# Tuning a minibinder against a DUF4364 family protein

The starting design was a 77-residue minibinder that laid two helices against a largely helical face of a DUF4364 family protein from Eubacteriales. All structures and binding effects here were predicted by computer, and none was measured.

Target sequence: MKNSLQLAESKLIIMYMLHKINLPMSLSYIQEFALSYEYMDYFSLSNYLSELADSDYIIKNIEHNKTTYTISKKGYKTLSLFENLIPNSIKEKINEYVAINKNQIKKDLDIIANFTENNNEYTVKCAVYEDKKPLIELSLKVASKKYANTICDNWKKDASKYYLSFMKTLLNSDENKSH

Starting binder: MLEIIDEDDDSTVYRLIADDGTYILRKTADGRLFLYREGEEDDDRALAVLEPSVADSFLAGLKKDPDAALDAIFALQ

The predicted pose of the binder on its target:
Amino acid sequence: MKNSLQLAESKLIIMYMLHKINLPMSLSYIQEFALSYEYMDYFSLSNYLSELADSDYIIKNIEHNKTTYTISKKGYKTLSLFENLIPNSIKEKINEYVAINKNQIKKDLDIIANFTENNNEYTVKCAVYEDKKPLIELSLKVASKKYANTICDNWKKDASKYYLSFMKTLLNSDENKSH
Amino acid sequence: MLEIIDEDDDSTVYRLIADDGTYILRKTADGRLFLYREGEEDDDRALAVLEPSVADSFLAGLKKDPDAALDAIFALQ
Repeated sequence: MKNSLQLAESKLIIMYMLHKINLPMSLSYIQEFALSYEYMDYFSLSNYLSELADSDYIIKNIEHNKTTYTISKKGYKTLSLFENLIPNSIKEKINEYVAINKNQIKKDLDIIANFTENNNEYTVKCAVYEDKKPLIELSLKVASKKYANTICDNWKKDASKYYLSFMKTLLNSDENKSH
Repeated sequence: MLEIIDEDDDSTVYRLIADDGTYILRKTADGRLFLYREGEEDDDRALAVLEPSVADSFLAGLKKDPDAALDAIFALQ
């Protein structure tokens, strides 16, 4: 017999947030929300996400070496039955978080920057997608982890600047360089 | 299907027919909700015990979608 005397409010809160944001969310964004509002600690959040995924209430998505979570159809059905168990004050905070952060979360889903090591070489992969179509994809071999990290960090910070710079350079002919 | 099968001052007893079998629920006077497999209604055989704060919501959920609400009782603790 289980000794649980109540449904886990924290699991319902996670499902409600994923439903309201209506975008794949990375672990880091879910952590930012959960910790900023002090609803659960880091280890509890990781356990809840694993348990929810194992029970098919949420879906773990892996695209382009990025892990995100979405609510499943099963999770939405259960949320619709038990949403009233979430205090209205918490729902209001979730709705505010979504309103403030949704556009940035959407932008971050479109930006890829990571690297892998093979035989003392590092392969850096950087990309920008728009509506799941690539605007630019770049693969670079570099000799050090430090360079790989620097490139990834710079890409995440300002990928559109680099895209525009590549476009200007590639569209610029020798005829345009004359002075 | 959820139906009341017994009711007195101490408790209300429900029978639940679900896809995987029949369950008995007892809501006690203090508002707790006990879930049993049919024929195993001893307190030490309860499959779940729900606190008063959530018991009525689960009963309502069991009326709407018994299999989804049962799954939630076992999965979202």

The binder's first helix rested Val54, Ser57, Phe58 and Lys64 on a patch that included the target's Leu81, Phe82 and Leu85. Its second helix, carrying Ala68 through Leu76, ran past the target's Lys74, Lys77 and Tyr57 and reached Leu7, Lys11 and Met15. Each variant was built on the baseline, meaning the best design up to that point, and compared with it.

## The helix ends and the Leu85 edge

Carrying E51M/L76N, the binder was predicted to be far weaker than the baseline. Leu76 had packed against the target's Leu7, Lys11, Met15 and Tyr57, whereas the polar Asn76 only met Ala8 and hydrogen-bonded to Lys11. Met51 lost the backbone hydrogen bond to target Leu5, and the whole binder shifted. Stripping a leucine from a greasy patch was plausibly costly, although either mutation could have contributed.

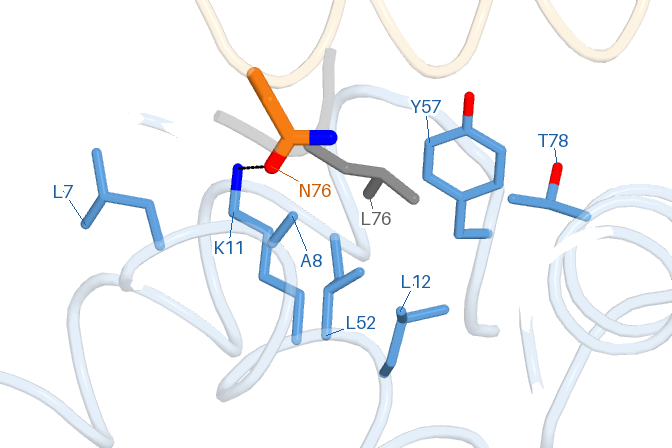
L76N near target Leu7, Ala8, Lys11 and Tyr57, with the old side chain gray, the new one orange and target residues blue. Here and below, any dashes link polar atoms that lie close in one sampled model; the description keeps to bonds found in a majority of the models.

With A46M/S57R, the modelled binder engaged the target less readily. Met46, in a loop that had made no steady contact, merely grazed target Lys2. Arg57 lay against the target's Asn84 and Leu85 but gave up the serine's hydrogen bond to Asn84.

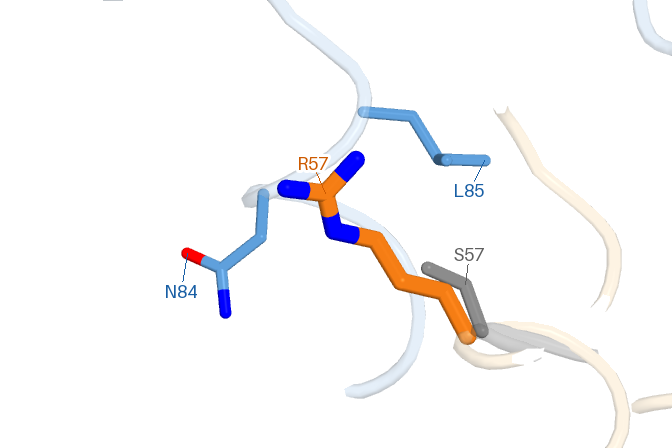
S57R beside target Asn84 and Leu85.

The prediction for E51S/S57R was weaker binding. Arg57 made the same contacts again, while Ser51 lost the backbone hydrogen bond to target Leu5. Two losses sharing an arginine suggested that a long, charged side chain suited this edge poorly, though it was never tested alone.

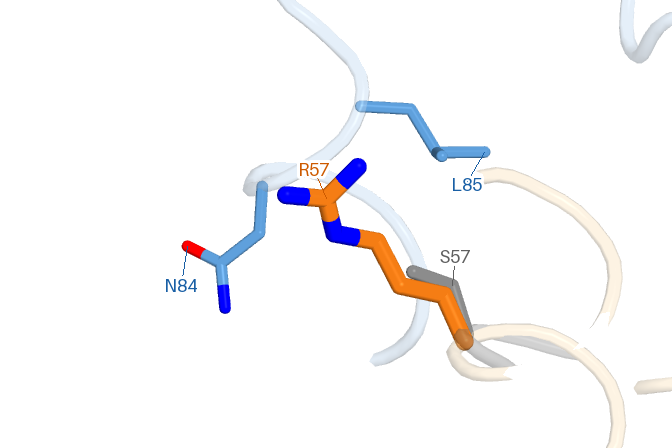
S57R with target Asn84 and Leu85.

## Along the target's Lys74 to Leu81 stretch

S57T/A68I computed as a gain for binding and became the baseline. Ala68 had touched only target Lys77, but Ile68 also reached Thr78 and Leu81. Thr57 exchanged the Asn84 hydrogen bond for packing on target Phe82 and kept Leu85. Added nonpolar contact at both sites may have outweighed the lost polar links, which included the salt bridge from binder Asp65 to target Lys77.

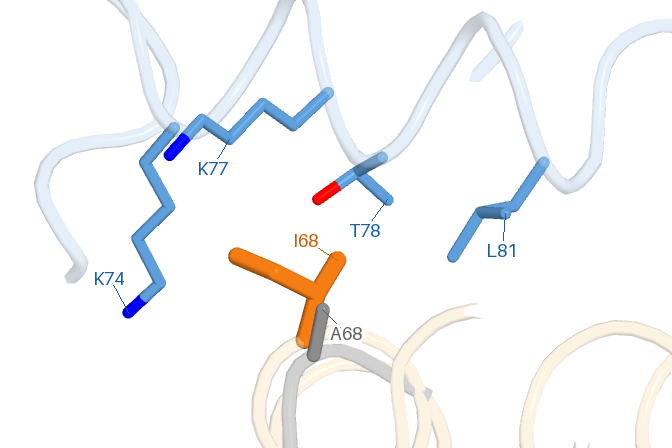
A68I among target Lys74, Lys77, Thr78 and Leu81.

Against the new baseline, D71I lost heavily on predicted affinity. Asp71 had formed a salt bridge with target Lys74 and a backbone hydrogen bond with target Tyr57. The variant could not be placed reliably, so its contacts were unknown, but isoleucine has no charge to offer that lysine.

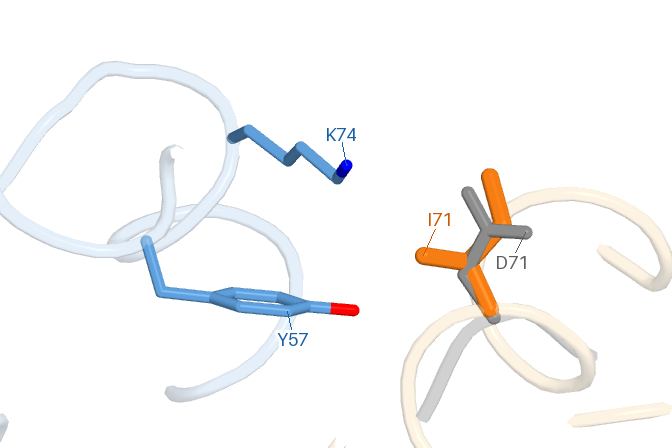
D71I next to target Tyr57 and Lys74.

Carrying I68N/D71E, the binder was probably weaker than the baseline. Asn68 only brushed the target's Lys77 and Leu81, where isoleucine had packed. Glu71 preserved the salt bridge to target Lys74 but not the hydrogen bond to Tyr57. Keeping the negative charge was evidently not enough to protect this pair.

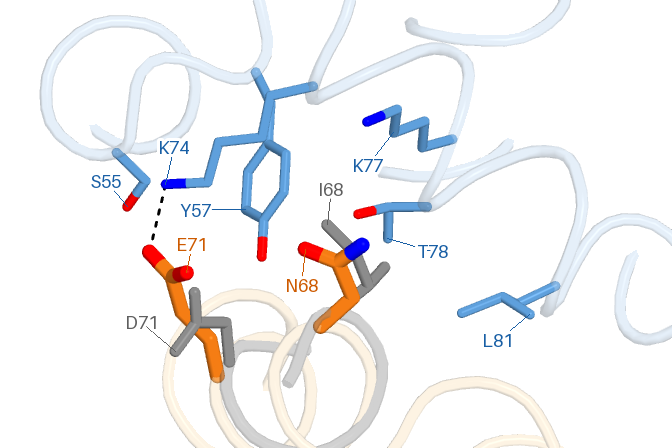
I68N and D71E near target Tyr57, Lys74, Lys77, Thr78 and Leu81.

## Around Phe82 and its neighbours

Given F58Y/A72L, the binder was expected to bind less readily. Both residues kept target Phe82 and added contacts, Tyr58 with Leu85 and Leu72 with Thr78 and Tyr57. Further along, however, binder Ala75 and Leu76 lost their backbone hydrogen bonds to target Lys11 and Ala8. The helix end may have seated less well, and neither mutation could be singled out.

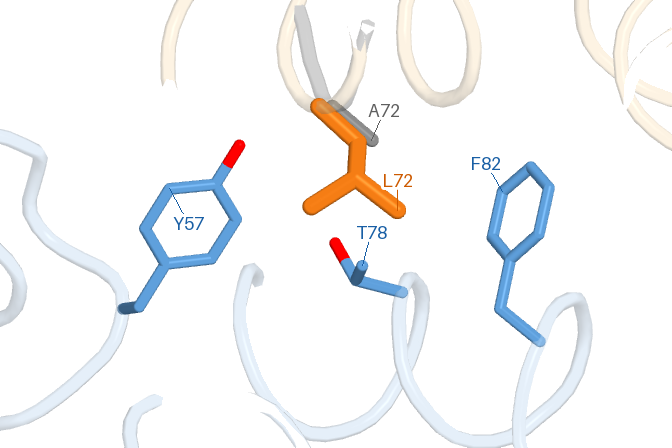
A72L with target Tyr57, Thr78 and Phe82.

F58H/L76N weakened predicted binding sharply. His58 still met target Phe82, but Asn76 retained only Ala8, losing the leucine's packing on target Lys11, Leu12 and Met15. This second large drop with L76N strengthened the case for a hydrophobic residue there, although the histidine may have shared the blame.

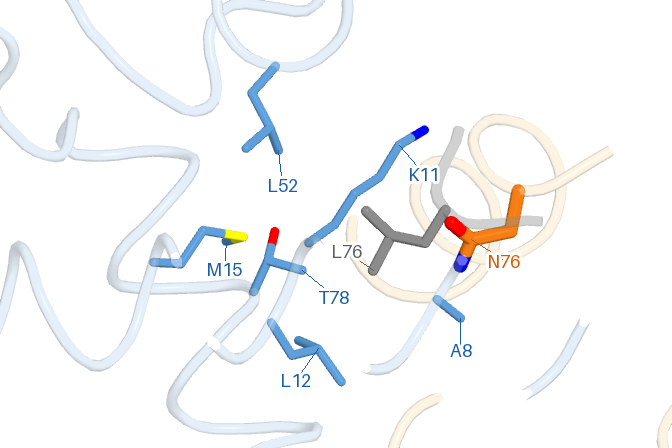
L76N facing target Ala8, Lys11, Leu12 and Met15.

I68S, computed against the baseline, came out strongly negative for binding. Serine barely reached the target's Lys77, Thr78 and Leu81, all of which isoleucine had packed against. Binder Asp65 regained its salt bridge without rescuing the variant. As a lone mutation, this gave good evidence that position 68 benefited from nonpolar bulk.

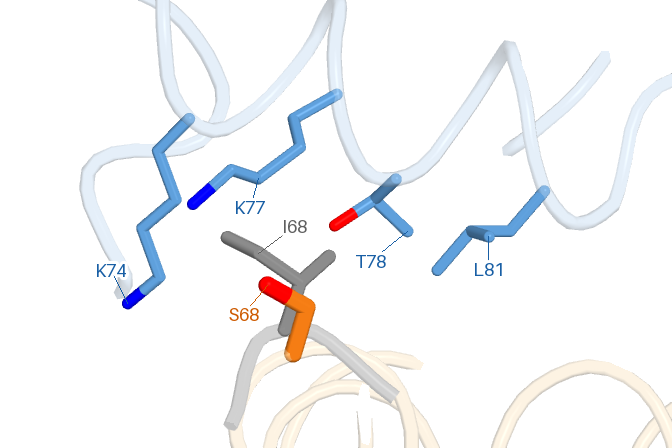
I68S beside target Lys77, Thr78 and Leu81.

## The first helix and its flanking loops

Against the baseline, E51M/S53R roughly tied on modelled affinity and was not kept. Position 51 skimmed target Ser4 with either side chain. Arg53 gained packing on target Leu5 and a salt bridge to Glu9, while binder Val54 lost Leu5. The changes may have cancelled, and exposed salt bridges often add little because water competes for both charges.

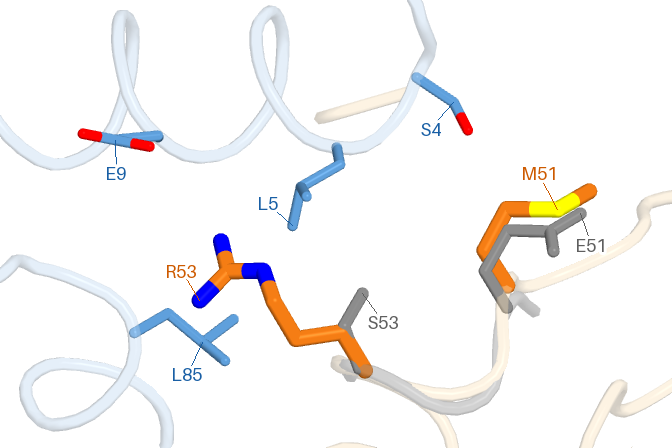
S53R and E51M near target Ser4, Leu5 and Glu9.

Carrying E51P/V54M, the binder was predicted to be stronger, and it became the baseline. Pro51 packed on target Ser4, which the glutamate had hardly touched. Met54 kept target Leu5 and traded Leu85 for Ser4, and binder Gln77 also settled against Ser4. A closer fit around the target's N-terminus seemed a reasonable explanation, with the credit belonging to the pair.

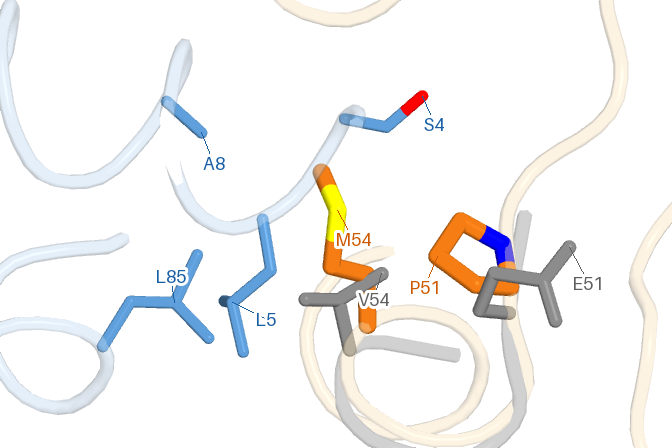
V54M and E51P with target Ser4, Leu5, Ala8 and Leu85.

With S53D/D65G, the binder was modelled as binding far less readily. Asp53 packed on target Leu5, and Gly65 stayed as marginal to target Leu81 as the aspartate had been. These local contacts did not explain the drop. Elsewhere, though, binder Asp71 lost its salt bridge to target Lys74, perhaps because glycine loosened the loop leading into the second helix.

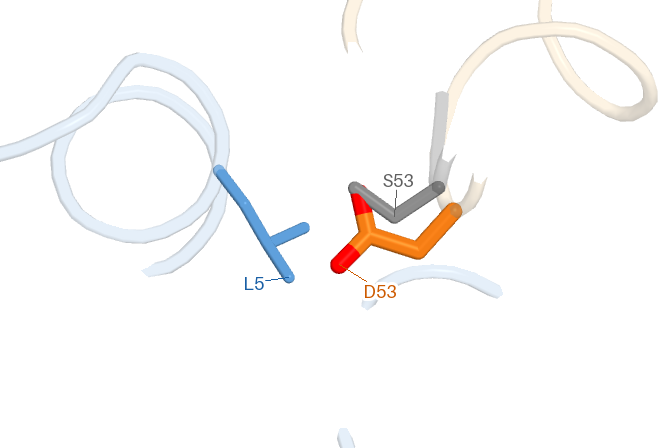
S53D beside target Leu5.

The prediction for G61F was a large loss of binding. Gly61 had sat just within reach of the target's Leu81 and Phe82, and the variant yielded no dependable bound structure. Most likely there was no room for a ring where the helix passed so close.

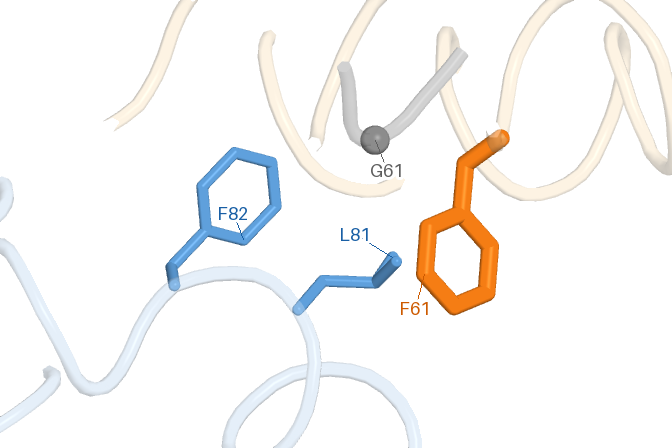
G61F against target Leu81 and Phe82.

P51W/Q77R computed as a setback for binding. Both original residues had packed on target Ser4, and Gln77 had hydrogen-bonded to it too. Trp51 and Arg77 made only glancing contacts, so the larger side chains apparently undid the fit around that serine.

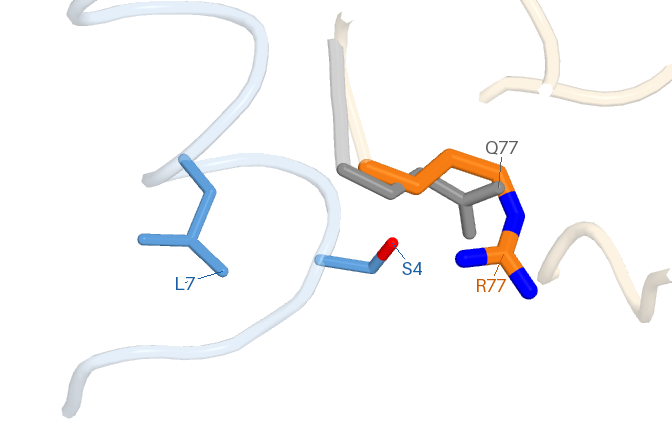
Q77R near target Ser4 and Leu7.

## The Met15 and Tyr57 pocket and the surrounding rim

Against the baseline, A72F won on predicted affinity and was carried forward. Ala72 had packed only on target Phe82. Phe72 reached the target's Ala8, Leu12, Met15, Tyr57, Thr78 and Phe82, and its backbone hydrogen-bonded to Tyr57. Binder Pro51 and Leu76 gave up some contacts, but the ring appeared to fill a hydrophobic pocket that alanine left empty and the earlier leucine had only partly occupied.

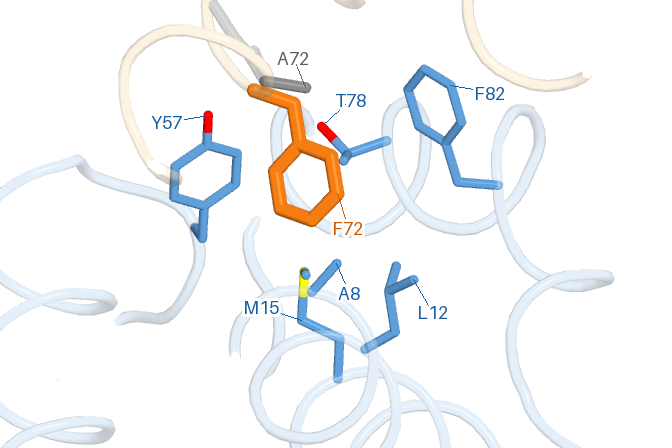
A72F amid target Ala8, Leu12, Met15, Tyr57, Thr78 and Phe82.

Carrying M54Y/K64I, the binder was probably weaker than the baseline. Tyr54 kept target Leu5 but swapped Ser4 for Leu85, while Ile64 packed on target Leu81 just as lysine had. Losing Ser4 may have mattered, though the contacts offered no firm explanation.

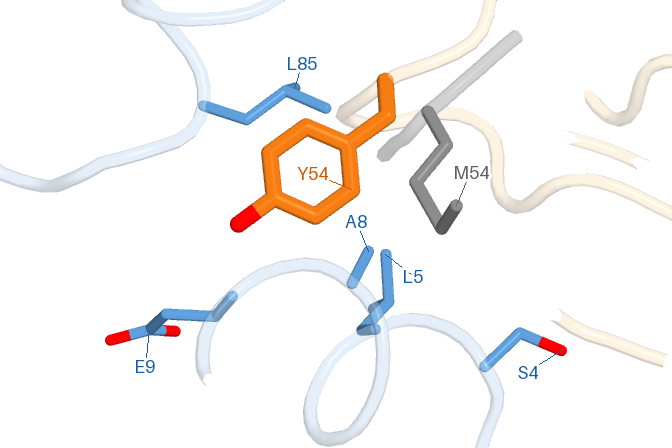
M54Y near target Ser4, Leu5 and Leu85.

With K64R/F72Y, the binder was expected to bind about as before, so the baseline stayed. Tyr72 retained the phenylalanine's contacts, added target Lys11 and hydrogen-bonded to the backbone of target Ala8. Arg64 kept target Leu81 and bonded to the Ser80 backbone. The new hydrogen bonds may only have repaid the cost of pulling polar groups out of water.

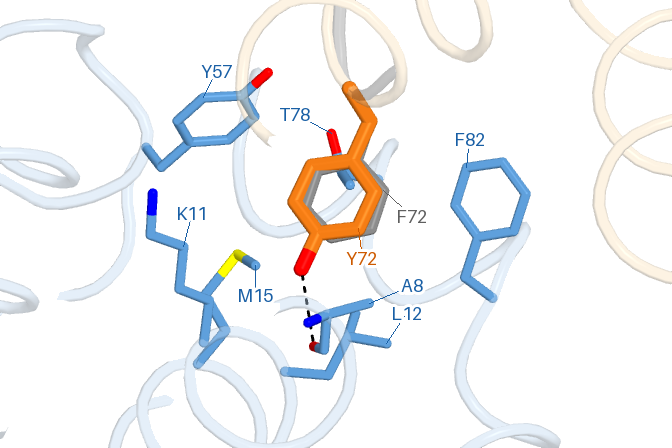
F72Y with target Ala8, Lys11, Leu12, Met15, Tyr57 and Phe82.

## What this target wants from a binder

The best design combined E51P/V54M/S57T/A68I/A72F. It had a confidently modelled interface and was predicted to bind far better than the starting design.

Final binder: MLEIIDEDDDSTVYRLIADDGTYILRKTADGRLFLYREGEEDDDRALAVLPPSMADTFLAGLKKDPDIALDFIFALQ

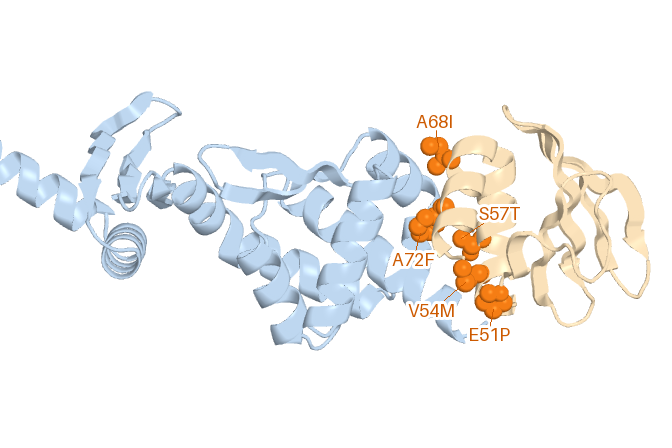
The final complex, with the target pale blue, the binder pale orange and side chains that differ from the start as orange spheres.

The predictions favored a hydrophobic core along the binder's second helix: isoleucine at 68 against target Lys77, Thr78 and Leu81, an aromatic ring at 72 in the pocket lined by target Leu12, Met15, Tyr57 and Phe82, and leucine at 76 by target Leu7 and Ala8. They also favored keeping binder Asp71 paired with target Lys74. On the first helix, the preferred arrangement put Thr57 and Phe58 on target Phe82 and Leu85, and Met54, accompanied by Pro51, by target Ser4 and Leu5.

The predictions argued most directly against a small polar residue at binder position 68, a hydrophobic replacement for Asp71 and a bulky ring at Gly61. Asparagine at 76 and arginine at 57 also looked worth avoiding, though both were seen only in paired mutations. Extra hydrogen bonds or salt bridges at the rim brought no clear predicted gain.